Client: What sequences are we starting from?

Consultant: The target is an (S)-ureidoglycine aminohydrolase cupin domain-containing protein from Mycobacteroides, possibly just one domain of it: MTDASRAPGVGTEHINAAAWELDLEALTEGVITGEPRAGAQAIYSIWGVEIGIWEMTPGAASDVEEDEIFVVLSGLGSIQHEDGSITPLHPGRLVRLHAGHRNTWHVTHTIRKVYLTPTTSPAVSPEQSTKGPL

The starting binder is a nanobody, numbered sequentially rather than by an antibody scheme: QVQLVESGGGLVQAGGSLRLSCAASGFTISNAYLYWYRQAPGKEREWVAAIINRDDETRYADSVKGRFTISRDNAKNTVYLQMNSLKPEDTAVYYCNVIKKLSKVNYEDYWGQGTQVTVSA

Client: Where is the site?

Consultant: It spans the target's Glu25 to Gly30 loop, the strand and loop from Ser62 to Asp67, the Ala99 to Arg102 segment, and nearby residues such as Ala40 and Glu82. All structures are predicted, and every binding outcome is computed from them rather than measured. Each trial is compared with the reference, the best design so far.

Client: The first trial is D55V in CDR2. Asp55 rests against target Thr120 and Ser121 and hydrogen-bonds to the Ser121 backbone. What happens?

Consultant: The modelled interaction is about unchanged, so the starting design remains the reference. The pose shifts and Val55 touches only Thr120, which suggests the hydrogen bond is dispensable.

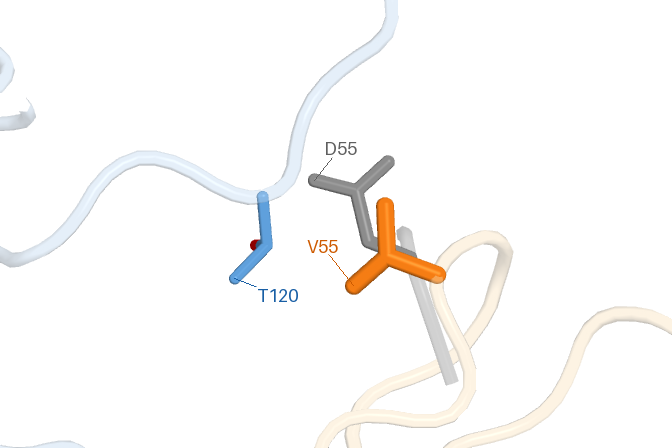
D55V beside target Thr120, with the old binder overlaid on the new pose; close-ups show old side chains gray, new ones orange and target residues blue. Throughout, dashed lines are the polar contacts of just the one model drawn; the discussion ignores those that don't recur across predictions.

Client: What about N106D/D109G in CDR3? Asn106 hydrogen-bonds to target Glu25 and Thr28 and the backbone of Ala26 and Thr28. Asp109 forms a salt bridge with target Arg102.

Consultant: The pair underperforms in silico and is dropped. No reliable pose emerges. Aspartate lacks asparagine's hydrogen-bond donor and glycine cannot form the salt bridge, but either loss could be responsible.

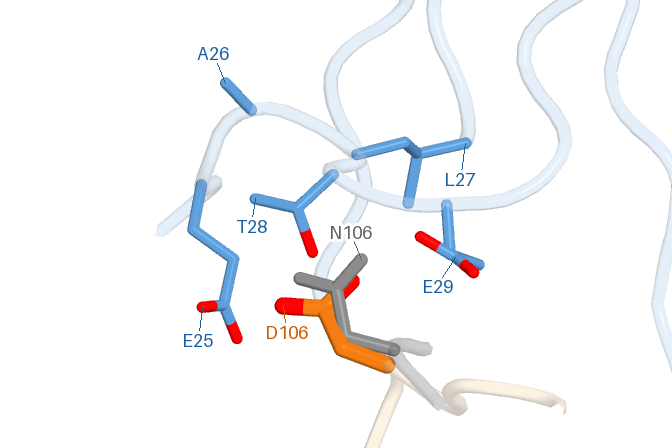
N106D near target Glu25 to Glu29, overlaid on the earlier pose.

Client: And R59G? In CDR2, Arg59 only grazes target Asp67, Ala99, Val124 and Gln128.

Consultant: The modelled interaction gets weaker, with no dependable pose, so Arg59 stays. Such light contacts hardly explain it. Its positive charge may suit this acidic target, or glycine may loosen the binder's strand.

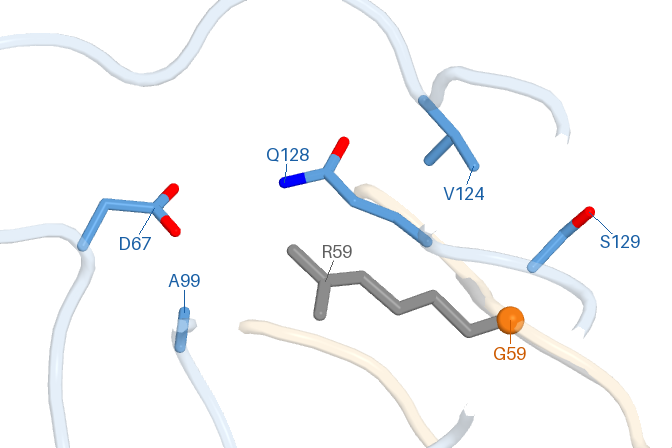
R59G near target Asp67, Ala99, Val124 and Gln128, overlaid on the earlier pose.

Client: How does T58M/S103G fare? Thr58 in CDR2 has no stable target contact, and Ser103 in CDR3 just brushes target Glu25.

Consultant: It performs about the same in silico and is not kept. The pose moves, but neither new residue holds a contact, so both positions seem peripheral.

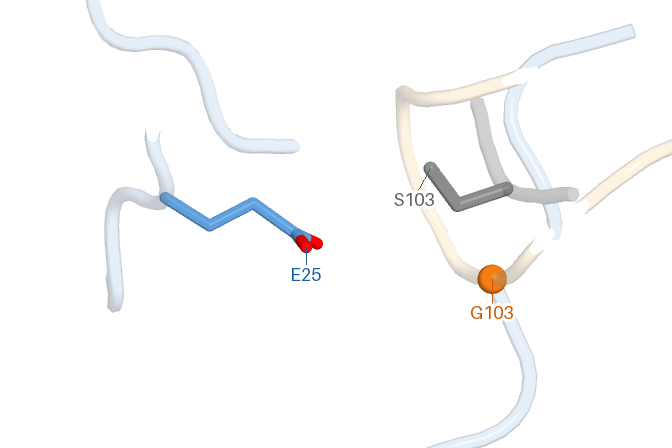
S103G beside target Glu25.

Client: Take Y33S/Y35P/R59G. In CDR1, Tyr33 lies against target Glu66, while Tyr35 skims target Val64 and Gly100. Arg59 has those same light contacts.

Consultant: This underperforms in silico, without a trustworthy pose, and is discarded. R59G already does that alone, so we cannot tell what removing the two rings costs.

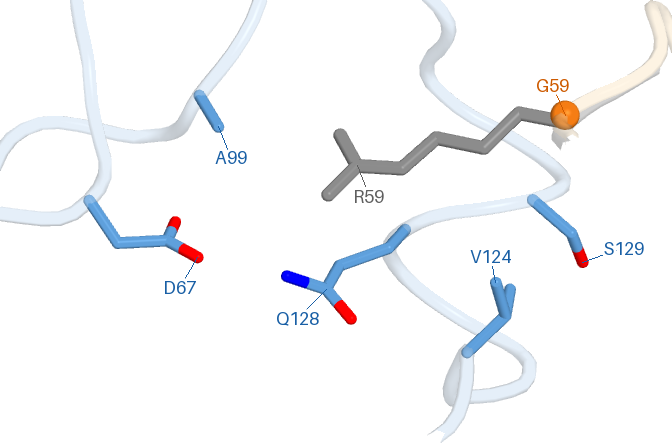
R59G near target Asp67, Ala99, Val124 and Gln128, set on the earlier pose.

Client: What does N106E do? Asn106 has its hydrogen bonds to the target's Glu25 loop and also touches Leu27.

Consultant: The modelled interaction gets stronger, and this becomes the reference. Glu106 loses those bonds and sits near the like-charged Glu25, which Val105 no longer touches. But the pose shifts: binder Tyr33 meets target Gly100, Tyr35 hydrogen-bonds to that glycine's backbone, and Ile52 reaches target Ala99. The gain probably comes from this reseating. It also shows that negative charge at 106 cannot by itself explain the N106D/D109G result.

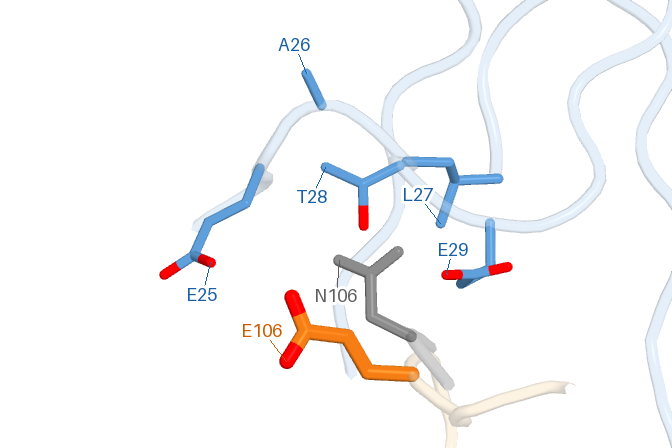
N106E beside target Glu25 to Glu29.

Client: Then R59L/Y107F? Arg59 now hydrogen-bonds to target His101 and the Ala99 backbone. In CDR3, Tyr107 lies against target Glu29, Ser62 and Asp63, hydrogen-bonding to Ser62.

Consultant: It underperforms by a wide margin in silico, so the reference holds. The pose is uncertain. Both swaps remove hydrogen-bonding groups, and this trial cannot separate their effects.

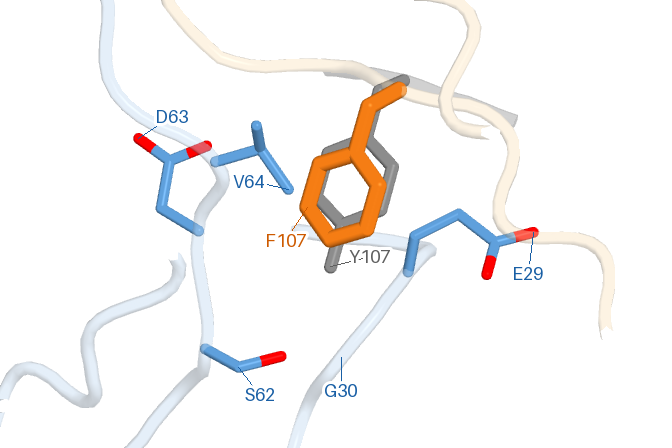
Y107F near target Glu29, Ser62 and Asp63.

Client: How about K104L/D109S? In CDR3, Lys104 contacts target Ala40, Tyr115 and Thr117 and forms salt bridges with Glu66 and Glu68. Asp109 pairs with target Arg102.

Consultant: The modelled interaction gets much weaker, and neither swap is kept. There is no reliable pose to inspect. Leucine may fit poorly, or serine may fail to hold Arg102; this is the second setback involving Asp109.

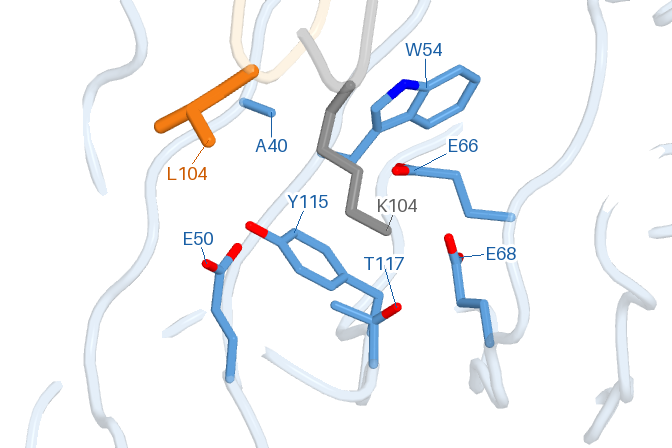
K104L near target Ala40, Glu66, Glu68 and Tyr115, overlaid on the earlier pose.

Client: And I52L/I99L? Ile52 in CDR2 rests on target Ala99, and the binder's Ile99 in CDR3 rests on target Val64.

Consultant: The variant underperforms heavily in silico, has no credible pose and is set aside. Leucine is the same size as isoleucine but branches one carbon farther from the backbone, so shape may matter at one or both positions.

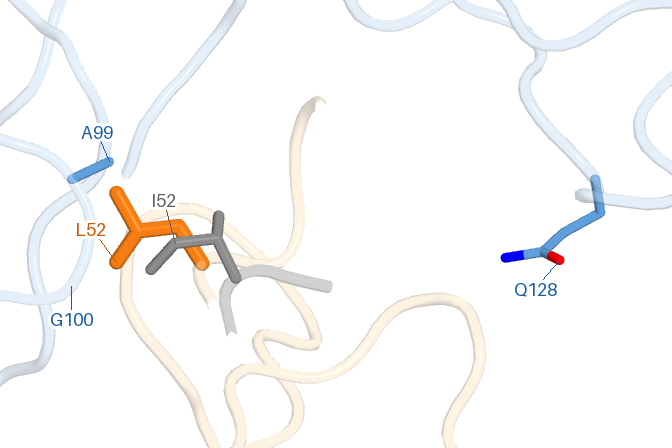
I52L near target Ala99, Gly100 and Gln128.

Client: What comes of Y33F/I99V/Y107F? Tyr33 touches target Val64 and Gly100, Ile99 also touches Val64, and Tyr107 has its hydrogen bonds to target Ser62.

Consultant: It outperforms the reference in silico and replaces it. Phe33 adds target Ala99, Val99 keeps Val64, and Phe107 still lies against Glu29, Ser62 and Asp63. Dropping two hydroxyls and a methyl may allow a closer fit, though no single swap can take the credit. Since Phe107 is tolerated here, R59L looks the likelier cause of the R59L/Y107F loss.

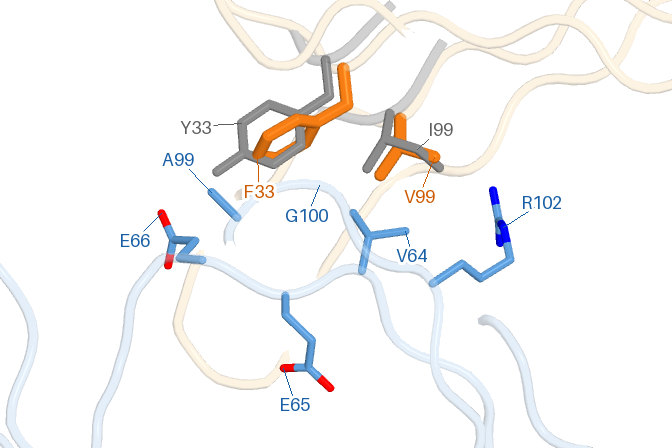
Y33F and I99V near target Val64, Glu66, Ala99 and Gly100.

Client: Next is V99F/K104Y. Val99 sits on target Val64. Lys104 touches target Ala40, Tyr115 and Thr117 and pairs with Glu68.

Consultant: The modelled interaction gets far weaker, so the reference is unchanged. Phe99 still meets Val64, and Tyr104 contacts target Ala40, Trp54 and Tyr115. However, the pose shifts and binder Phe107 loses Ser62 and Asp63. One or both new rings may be too bulky for CDR3 to settle as before.

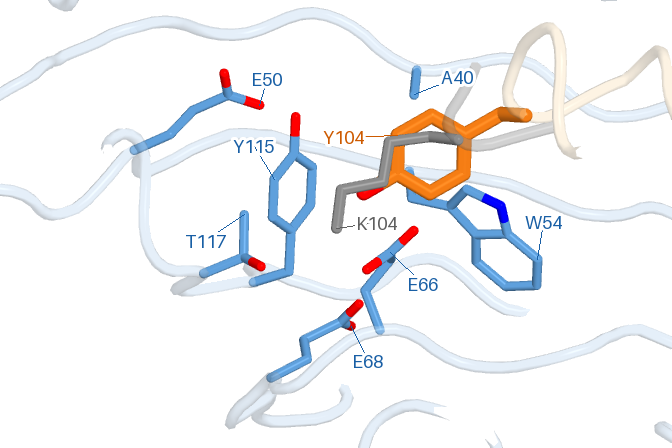
K104Y near target Ala40, Trp54, Glu68 and Tyr115.

Client: What about Y35S/D109N? Tyr35 lies on target Gly100 and hydrogen-bonds to its backbone. Asp109 bridges to target Arg102 but also sits against the like-charged Glu29.

Consultant: It underperforms sharply in silico and is dropped, with no convincing pose. Serine is probably too short to reach Gly100, and asparagine gives up the charge pairing with Arg102. Either could outweigh any relief near Glu29.

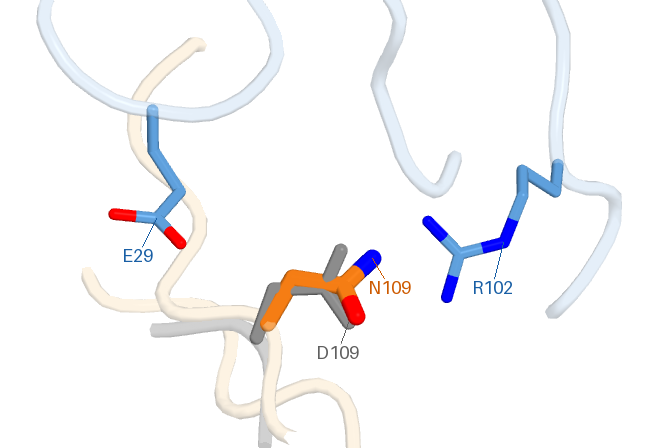
D109N near target Glu29 and Arg102, overlaid on the earlier pose.

Client: And E57V/E106Q? Glu57 in CDR2 has no lasting target contact, and Glu106 sits close to target Glu25.

Consultant: The modelled interaction gets stronger, making this the new reference. Gln106 hydrogen-bonds to target Glu25 and Thr28 and the backbone of Ala26 and Thr28, and binder Val105 regains Glu25. A neutral amide plausibly removes the repulsion while restoring hydrogen bonds. Val57 makes no stable contact, but removing its predecessor's negative charge could also contribute.

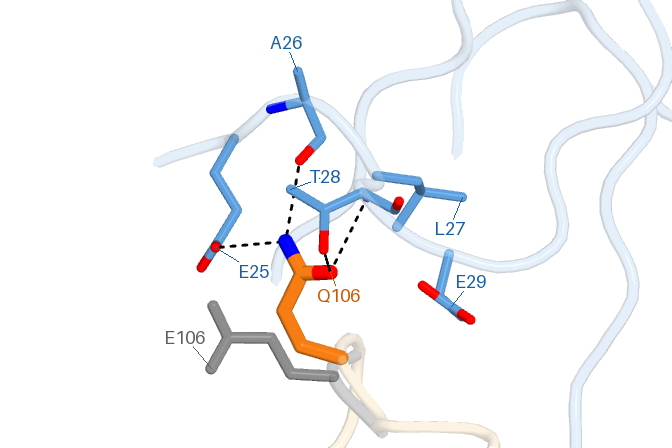
E106Q beside target Glu25 to Glu29.

Client: How does D56N do? Asp56 in CDR2 makes no consistent target contact.

Consultant: It comes out level in silico and is not adopted. Asn56 also stays clear of the target. Binder Arg54 gains a hydrogen bond to target Thr120 while Arg59 loses one to His101, perhaps an even trade.

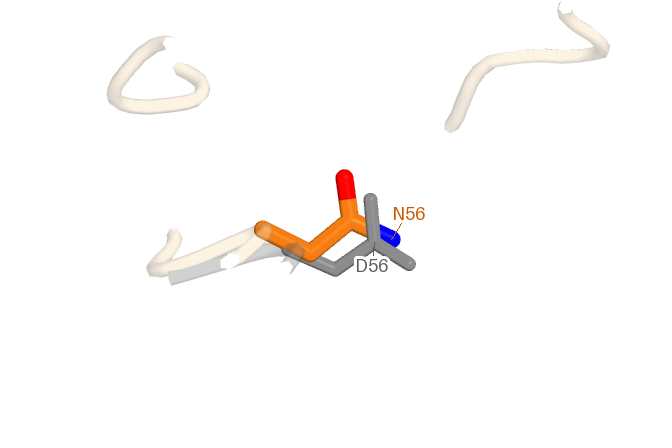
D56N, with no target residue close enough to draw.

Client: Consider F33H/Y35R/R59S. Phe33 touches target Val64 and Gly100, Tyr35 hydrogen-bonds to the Gly100 backbone, and Arg59 hydrogen-bonds to target His101.

Consultant: The modelled interaction gets weaker, so the reference stands. In a shifted pose, His33 hydrogen-bonds to target Glu66 but leaves Val64. Arg35 keeps the Gly100 bond and bridges to target Glu82, yet lies near the positive Arg102. Ser59 holds no contact. Those costs may outweigh the new polar bonds.

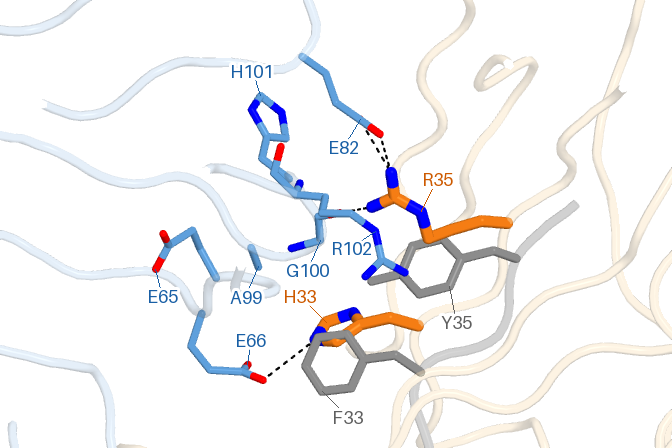
F33H and Y35R near target Glu66, Glu82, Gly100 and Arg102.

Client: And I52T/K104P? Ile52 rests on target Ala99. Lys104 touches target Ala40 and Tyr115 and pairs with Glu68.

Consultant: This outperforms the reference in silico and takes its place. Thr52 keeps Ala99, and Pro104 touches only Ala40, so the lysine's salt bridge is not essential. Binder Arg54 gains contact with target Thr120, while Lys101 loses Glu66 and Asp55 nears the like-charged Asp67. The contacts do not readily explain the gain. Proline may stiffen CDR3 helpfully, and threonine keeps isoleucine's branching, but neither is tested alone.

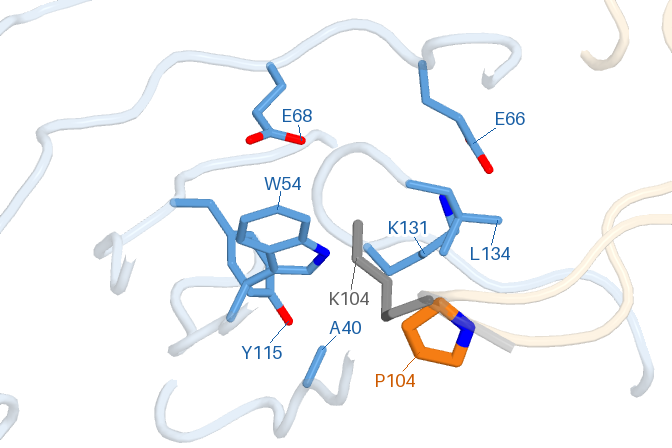
K104P near target Ala40, Trp54, Glu68 and Tyr115.

Client: Which design is best overall?

Consultant: That one, carrying Y33F/I52T/E57V/I99V/K104P/N106Q/Y107F relative to the start. It far outperforms the starting design in silico, and its predicted interface is confident: QVQLVESGGGLVQAGGSLRLSCAASGFTISNAFLYWYRQAPGKEREWVAAITNRDDVTRYADSVKGRFTISRDNAKNTVYLQMNSLKPEDTAVYYCNVVKKLSPVQFEDYWGQGTQVTVSA

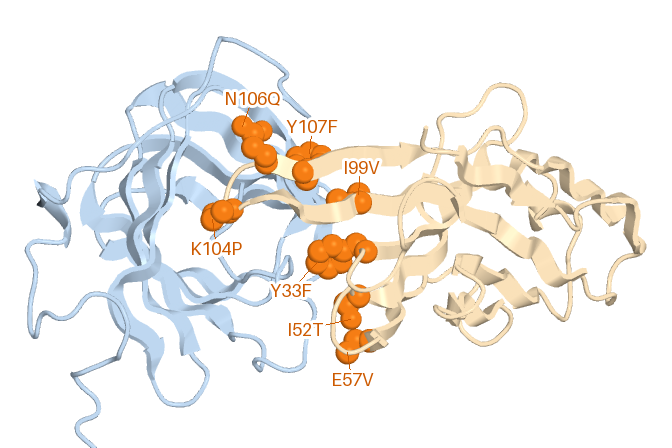
The final complex, with the target pale blue, the binder pale orange and side chains that differ from the start as orange spheres.

Client: So what does this target want from a binder?

Consultant: The predictions favor aromatic rings in CDR1, with Phe33 over target Val64 and Ala99 and Tyr35 hydrogen-bonding to the Gly100 backbone. They favor compact side chains branched next to the backbone at binder positions 52 and 99, facing target Ala99 and Val64. In CDR3, they favor Pro104 against target Ala40, a neutral amide at 106 for the Glu25 loop, and a ring at 107, which needs no hydroxyl, against Glu29 and Asp63.

Complementary charges complete the modelled interface: binder Arg59 with target Glu82, Asp109 with Arg102, Lys101 with Asp63, and Arg54 with Glu66, though the last two pairs are never tested by a swap. Positions 55, 56, 58 and 103 appear tolerant.

The predictions argue against replacing Arg59, Asp109 or Tyr35, and against leucine at 52 or leucine and aromatic rings at 99 and 104. Of those warnings, only the one for Arg59 rests on a single swap; the others come from combinations and are less certain.